The target was the peptidoglycan-associated lipoprotein Pal, from Pseudomonadota.

Target sequence: MTLKNAPTIAEAFRGTGCILMTGLILATATACARRPVTSAVPDGREAAASATGLAGNTIVASGTALPGTAQDFIVNVGDRVYFDLDSYRISPEAFSRLDAQALWLQQYPQVLVRIEGNADERGTREYNLALGARRAESIRSYLVNRGVPAARIDTISFGKERPIAFGATEDSFAQNRNGHTAIVAGAR

Starting minibinder: SYYTEDEYKKWEMVDEVADLLKKGNVEEAEEYFERFFEENGFKEDDGKYDYNFQRDIFEILKKLYA

Backbone model:
Amino acid sequence: MTLKNAPTIAEAFRGTGCILMTGLILATATACARRPVTSAVPDGREAAASATGLAGNTIVASGTALPGTAQDFIVNVGDRVYFDLDSYRISPEAFSRLDAQALWLQQYPQVLVRIEGNADERGTREYNLALGARRAESIRSYLVNRGVPAARIDTISFGKERPIAFGATEDSFAQNRNGHTAIVAGAR
Amino acid sequence: SYYTEDEYKKWEMVDEVADLLKKGNVEEAEEYFERFFEENGFKEDDGKYDYNFQRDIFEILKKLYA
């Protein structure tokens, strides 16, 4: 099987606004744009210990993300929901988190997000690219149905190219089957 | 991980329709997609593939490439 003669997904997506491989760069840029407020997502464990070591033994504001910041969203709402294998259905387990995402976005109407759809490594590049895109659309539709204006929500698929867990185990696969609500602008 | 022959067949079908769409052959991609299910069956009729799921995947591919 040779994929060498097919254009890359990036080339195929150039006319589809939010699907460009620059969307991958934008996801990275979103992280960069958040660095000033940074850091330290306080998950309350190793990060706290590190911050204590670096900051002279004080965990400053690590548990008190300012309202309307990206850190507030990540820590107090949650920015990922997960899918079953070969599924783009929003599972009942994700409803409360997506409802909280919608409420947060309505509280901060200037915030723009991109839903990044992801798949685990099983399957071909094209299959997983399409599945990720459909997962992102499912989340977008859910948020729109909860009152977030469609113009504030962009989508992109990374297919299987952006794993967050490594290893050929079901635990890793389940973590990689996700949709990530990334703040791209407008947060404090 | 172990995969069935049917799983490999559906992934190969998706790759083929994607290739056709990239070349601008939308009608040929539709014909290939429908013929796949005529030859291999549907989930609800003891077939091995979920037509509605795969139709949604195909519609996404059309948005991406056509």

All structures and binding outcomes here were predicted by computation, and none was measured.

## Candidate 1: position 14

The first change was V to A at position 14, in the binder's helix 1, where valine lay against Pal's E126 and Y127. It was predicted to improve binding, and this candidate became the parent. Alanine touched only Y127; a smaller side chain may have let the helix settle more comfortably.

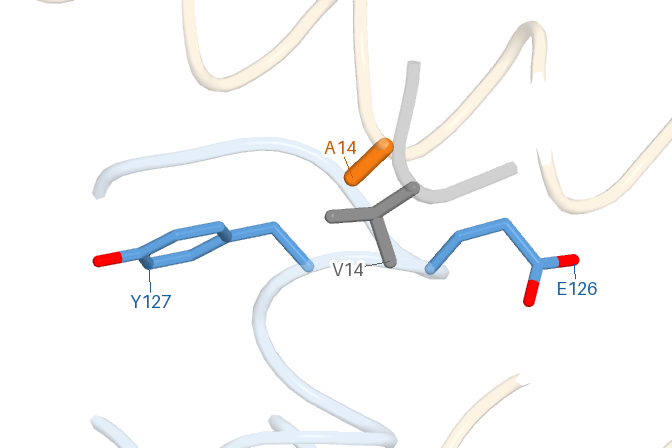
V to A at position 14 beside Pal's E126 and Y127, with the old side chain gray, the new one orange and target residues blue. Throughout, dashed lines are the polar contacts of just the one model drawn; the text goes by what most predictions agree on, which may be fewer bonds.

## Candidate 2: positions 11 and 60

W to Y at position 11 came with I to A at position 60, in helix 3. Tryptophan had covered Pal's R122, G123, T124 and Y127, and isoleucine its A130, A133 and R134. This was a better predicted binder, and both changes were kept. In a shifted pose, tyrosine lost R122 and a backbone hydrogen bond to T124, alanine touched only A130, and binder I57 reached Pal's Y127. Less bulk may have eased the fit, though neither change was tested alone.

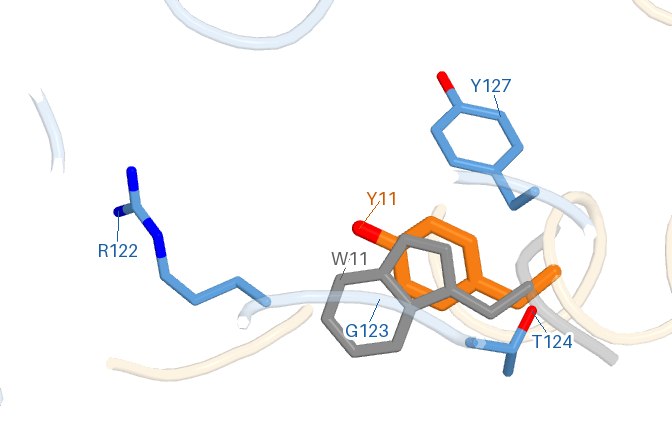
W to Y at position 11, with Pal's R122, G123, T124 and Y127.

## Candidate 3: position 53

F to H at position 53 replaced a helix 3 ring resting on Pal's D86 and Y88. The candidate was more likely to bind, by the model, and became the parent. Histidine kept both contacts and hydrogen-bonded to the D86 side chain and backbone and to Pal's Y127. As the pose adjusted, binder Q54 also bonded to Y127. A polar ring probably suited these polar neighbors better.

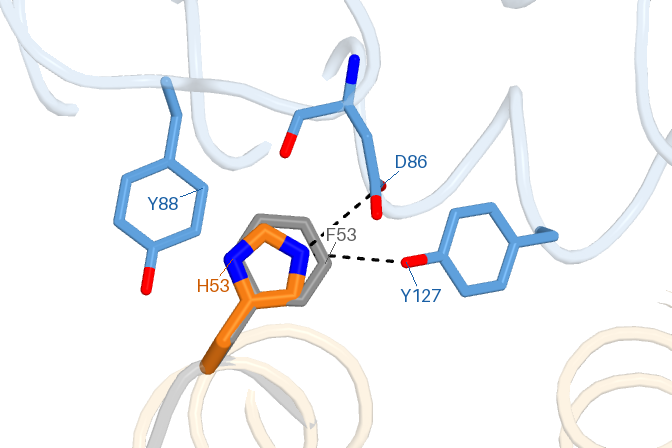
F to H at position 53 near Pal's D86, Y88 and Y127, with the old binder overlaid on the new pose.

## Candidate 4: position 10

K to I at position 10 replaced a helix 1 lysine that formed a salt bridge with Pal's D86 and leaned on its Y127. The change was predicted to impair binding severely and was dropped. Isoleucine still touched Y127, but the binder sat differently, suggesting that the lost charge pair had helped orient it.

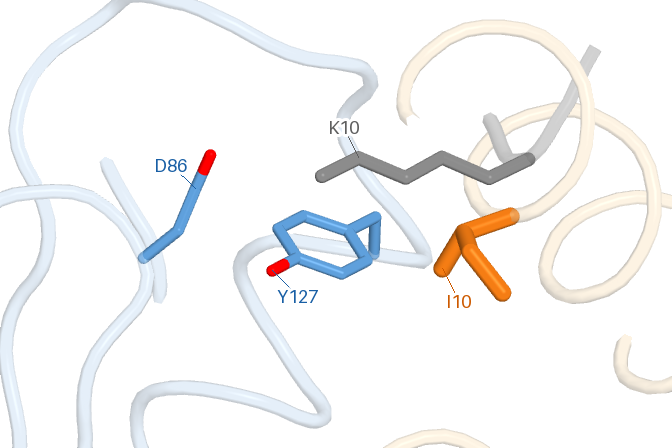
K to I at position 10, with Pal's D86 and Y127.

## Candidate 5: positions 60 and 61

A to F at position 60 and L to W at position 61 altered two residues touching Pal's A130. The result was a far poorer predicted binder, so the parent stayed. The model could not place it reliably. Two large rings may have crowded the target helix, although their separate effects were unknown.

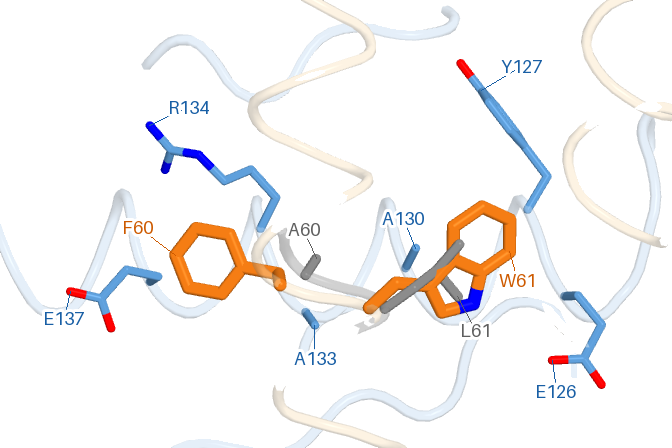
A to F at position 60 and L to W at position 61, near Pal's A130, A133 and R134.

## Candidate 6: positions 10 and 53

K to I at position 10 returned alongside H to P at position 53. Both old residues had engaged Pal's D86 and Y127. The pair was predicted to be damaging and was not kept. The salt bridge and the hydrogen bonds from positions 53 and 54 disappeared, and proline may also have strained helix 3. Both new residues met Pal's N-terminal stretch, including I9, which might explain why the setback was smaller than with isoleucine alone.

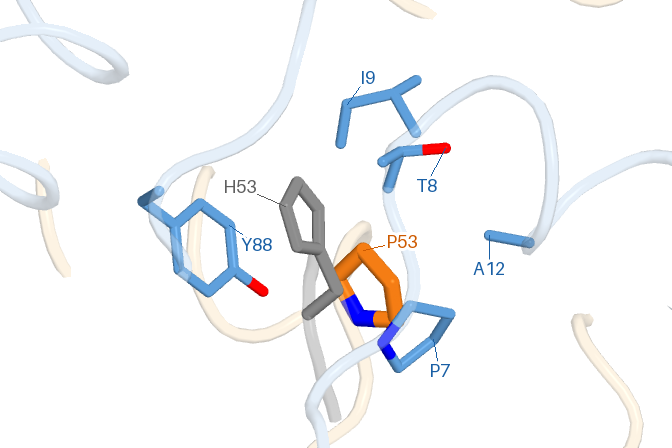
H to P at position 53 near Pal's P7, T8, I9, A12 and Y88, with the old binder overlaid.

## Candidate 7: position 4

T to S at position 4 altered a binder loop residue with no consistent target contact. Predicted binding was essentially unchanged, and the parent stayed. Serine found no partner either, and binder D56 lost its packing against Pal's R134 at no evident cost.

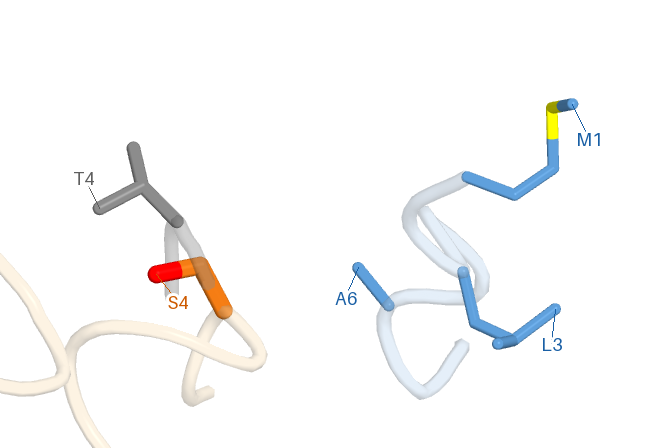
T to S at position 4, with Pal's M1, L3 and A6.

## Candidate 8: position 56

D to Y at position 56 replaced a helix 3 aspartate that hydrogen-bonded to Pal's Y88 and formed a salt bridge with its R134. By the model, this candidate was much less likely to bind, and it was set aside. Tyrosine lay against both residues but made neither polar interaction, so contact alone apparently could not replace the carboxylate.

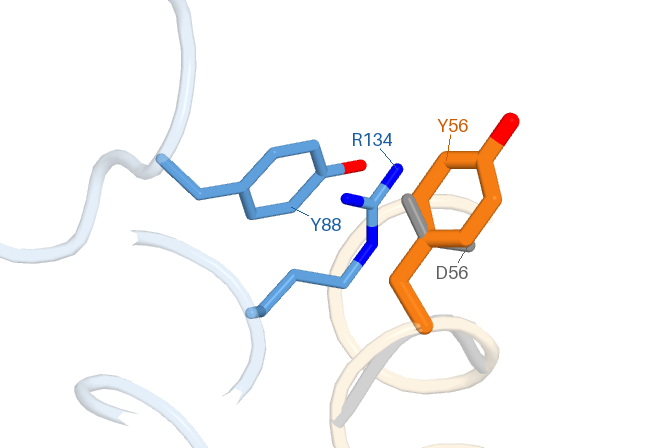
D to Y at position 56 near Pal's Y88 and R134, with the old binder overlaid.

## Candidate 9: position 65

Y to Q at position 65, near the end of helix 3, replaced a tyrosine that rested on Pal's E126 and hydrogen-bonded to it. This gave a poorer predicted binder, so tyrosine stayed. Glutamine only grazed E126, probably lacking the ring's reach and rigidity.

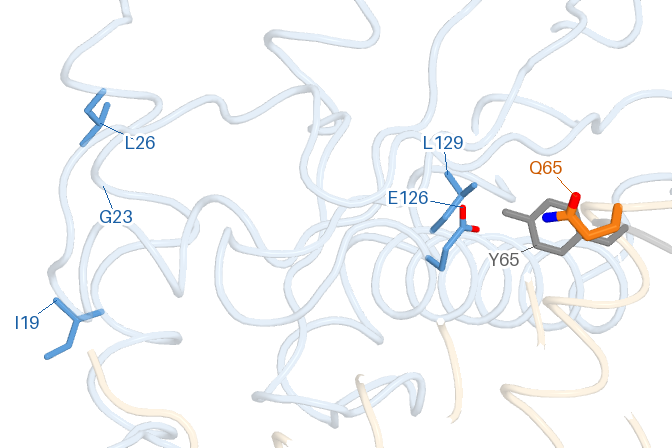
Y to Q at position 65, with Pal's I19, G23, L26, E126 and L129.

## Candidate 10: positions 15 and 56

D to M at position 15 was combined with D to S at position 56. The first aspartate had touched Pal's T124 and E126, and the second its Y88 and R134. Together the changes were predicted to be highly damaging, and neither was kept. Methionine lost the hydrogen bond to T124, while serine kept the one to Y88 but lost the R134 salt bridge. Binder K22 and Y65 also lost their bonds to E126, and binder H53 its bond to Pal's Y127. These combined polar losses probably explained the result.

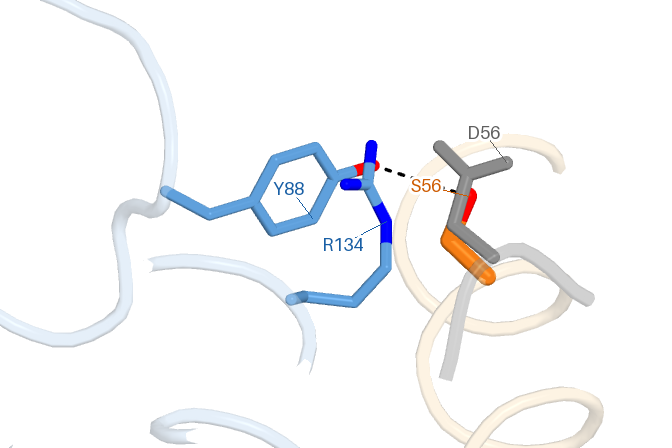
D to S at position 56, with Pal's Y88 and R134.

## Candidate 11: position 54

Q to M at position 54 replaced a helix 3 glutamine hydrogen-bonded to Pal's Y127. It was predicted to be tolerated, without displacing the parent. Methionine nestled against Y127, perhaps offsetting the loss of that bond and of the one from binder H53 to Pal's D86 backbone.

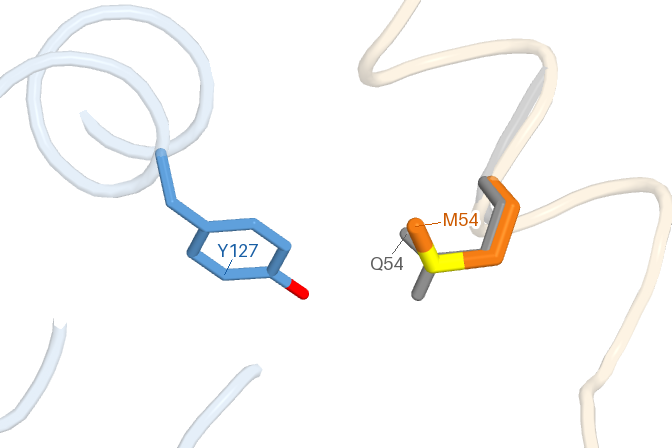
Q to M at position 54 beside Pal's Y127, with the old binder overlaid.

## Candidate 12: position 2

Y to F at position 2 removed a hydroxyl from a binder loop residue that had no regular partner on Pal. The candidate was about as likely to bind, by the model, and was not adopted. Phenylalanine likewise stayed off the interface.

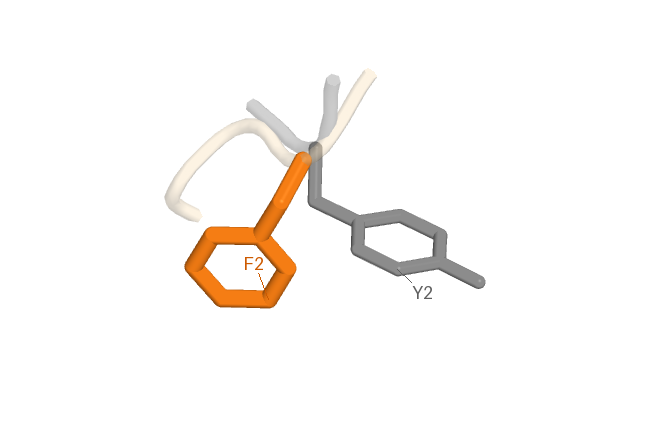
Y to F at position 2, with the old binder overlaid and no Pal residue near enough to draw.

## Candidate 13: positions 57 and 61

I to V at position 57 accompanied L to K at position 61. Isoleucine had contacted Pal's Y127, A130 and L131, and leucine its A130. The pair was predicted to impair binding greatly and was discarded. No dependable pose emerged. A charge on this nonpolar patch was a plausible cause, but the shorter valine may have contributed.

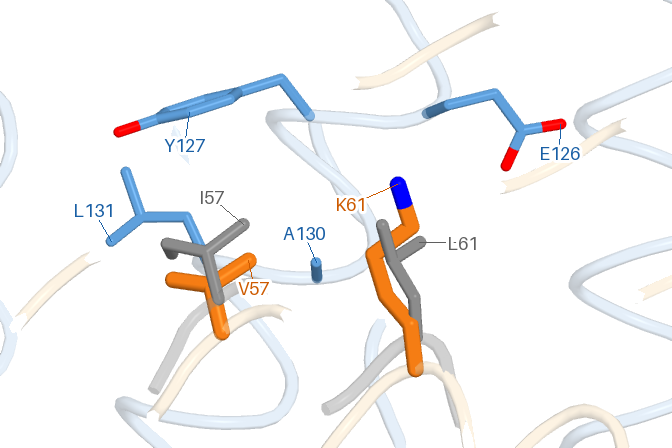
I to V at position 57 and L to K at position 61, laid onto the earlier pose near Pal's E126, Y127, A130 and L131.

## Candidate 14: position 57

I to M at position 57 changed only the residue facing Pal's Y127, A130 and L131. Predicted binding held level, and the parent remained. Methionine preserved those contacts, suggesting some latitude in hydrophobic shape. Binder A60 reached Pal's R134, while binder H53 lost its bond to Pal's D86 backbone.

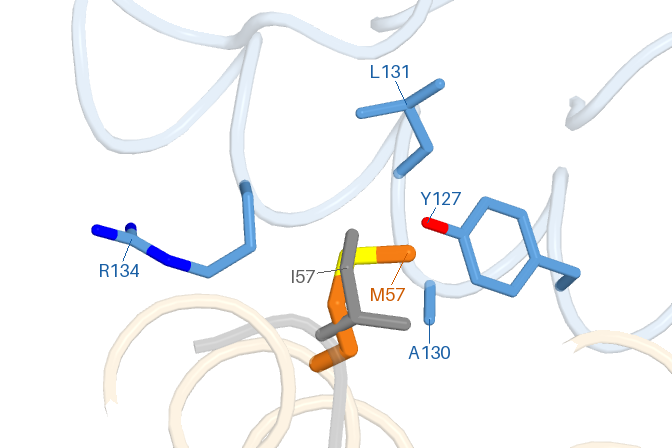
I to M at position 57, with Pal's Y127, A130, L131 and R134.

## Candidate 15: position 3

Y to Q at position 3 replaced a loop tyrosine that touched Pal's G123 and hydrogen-bonded to its backbone. The change was predicted to be neutral and was not carried forward. Glutamine merely brushed Pal's R122, so the G123 contact seemed dispensable.

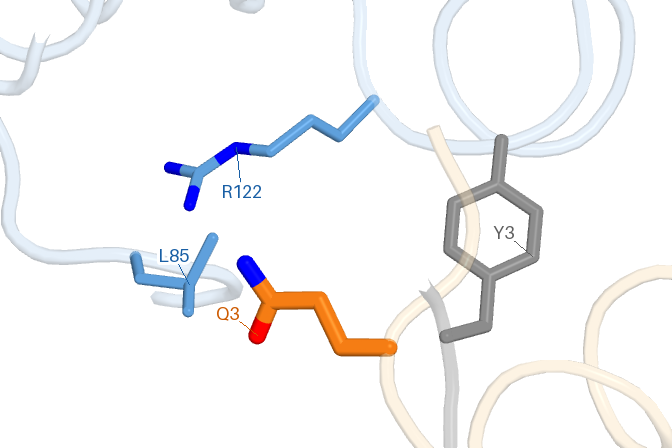
Y to Q at position 3 near Pal's L85 and R122, with the old binder overlaid.

## Candidate 16: position 15

D to T at position 15 replaced the helix 1 aspartate that hydrogen-bonded to Pal's T124 and lay against its E126. This was a comparable predicted binder, and the parent stayed. Threonine scarcely reached either residue, implying that the hydrogen bond was not essential.

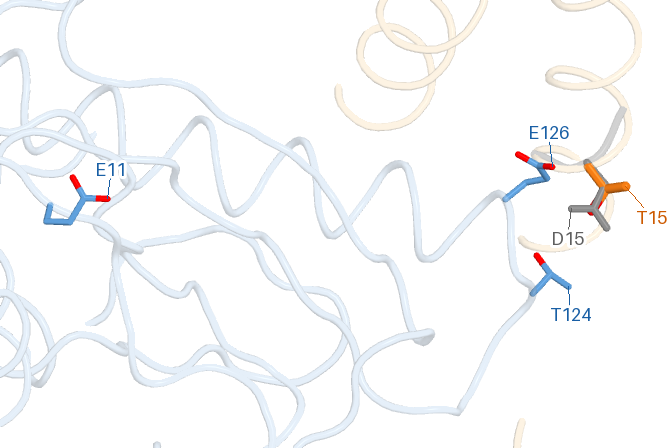
D to T at position 15, with Pal's E11, T124 and E126.

## Candidate 17: position 15

D to M at position 15 was next tried alone, at the same site beside Pal's T124 and E126. It was predicted to impair binding and was dropped. Methionine touched only T124, and binder K22 and Y65 again lost their bonds to E126. Since threonine was tolerated, the longer side chain probably did harm by disturbing those neighbors. The larger setback in candidate 10 suggested an added cost from serine at position 56.

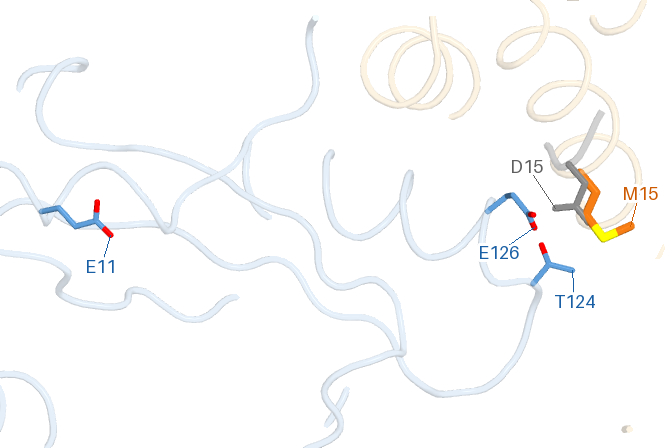
D to M at position 15, with Pal's E11, T124 and E126.

## Candidate 18: position 11

Y to H at position 11 exchanged the ring lying on Pal's G123, T124 and Y127. The change was predicted to be tolerated but was not kept. Histidine held those contacts and added backbone-mediated hydrogen bonding with T124; the contacts did not explain why this brought no gain.

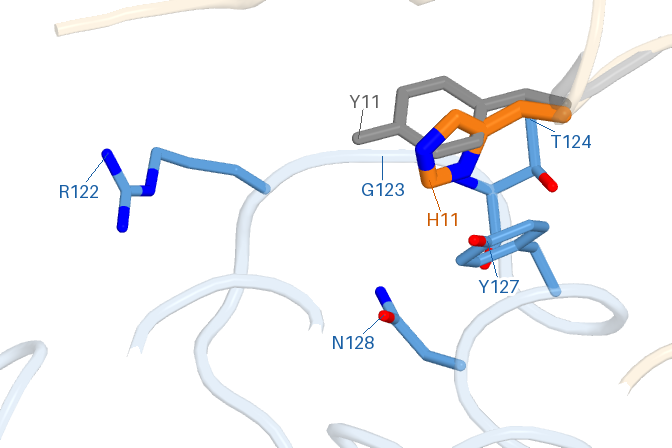
Y to H at position 11 near Pal's G123, T124 and Y127, with the old binder overlaid.

## The final design

Candidate 3 was the best overall, and a far better predicted binder than the start, with a confidently modelled interface. It carried W to Y at position 11, V to A at position 14, F to H at position 53 and I to A at position 60.

Final sequence: SYYTEDEYKKYEMADEVADLLKKGNVEEAEEYFERFFEENGFKEDDGKYDYNHQRDIFEALKKLYA

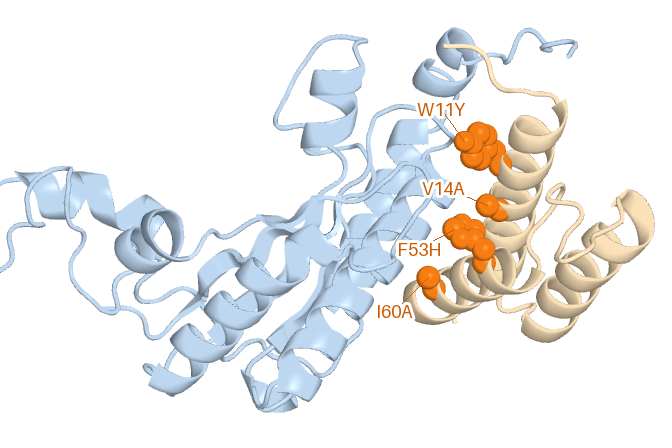
The final complex, with Pal pale blue, the binder pale orange and side chains that differ from the start as orange spheres.

The predictions favored helices 1 and 3 presenting a compact nonpolar center ringed by polar partners. At the center, they favored alanine at position 14 against Pal's Y127, and isoleucine or methionine at 57, with A60 and L61, over Pal's A130. Tyrosine or histidine served at position 11. Around these, they favored lysine at 10 and histidine at 53 for Pal's D86, aspartate at 56 for its Y88 and R134, and tyrosine at 65, probably with K22, for its E126. Position 15 suited a short polar residue, while positions 2, 3, 4 and 54 accepted the changes tried.

The predictions argued against removing the charge at position 10 or 56, placing methionine at 15 or giving up the tyrosine at 65. On the evidence of paired changes only, they also disfavored proline at 53, large rings at 60 and 61, and lysine at 61.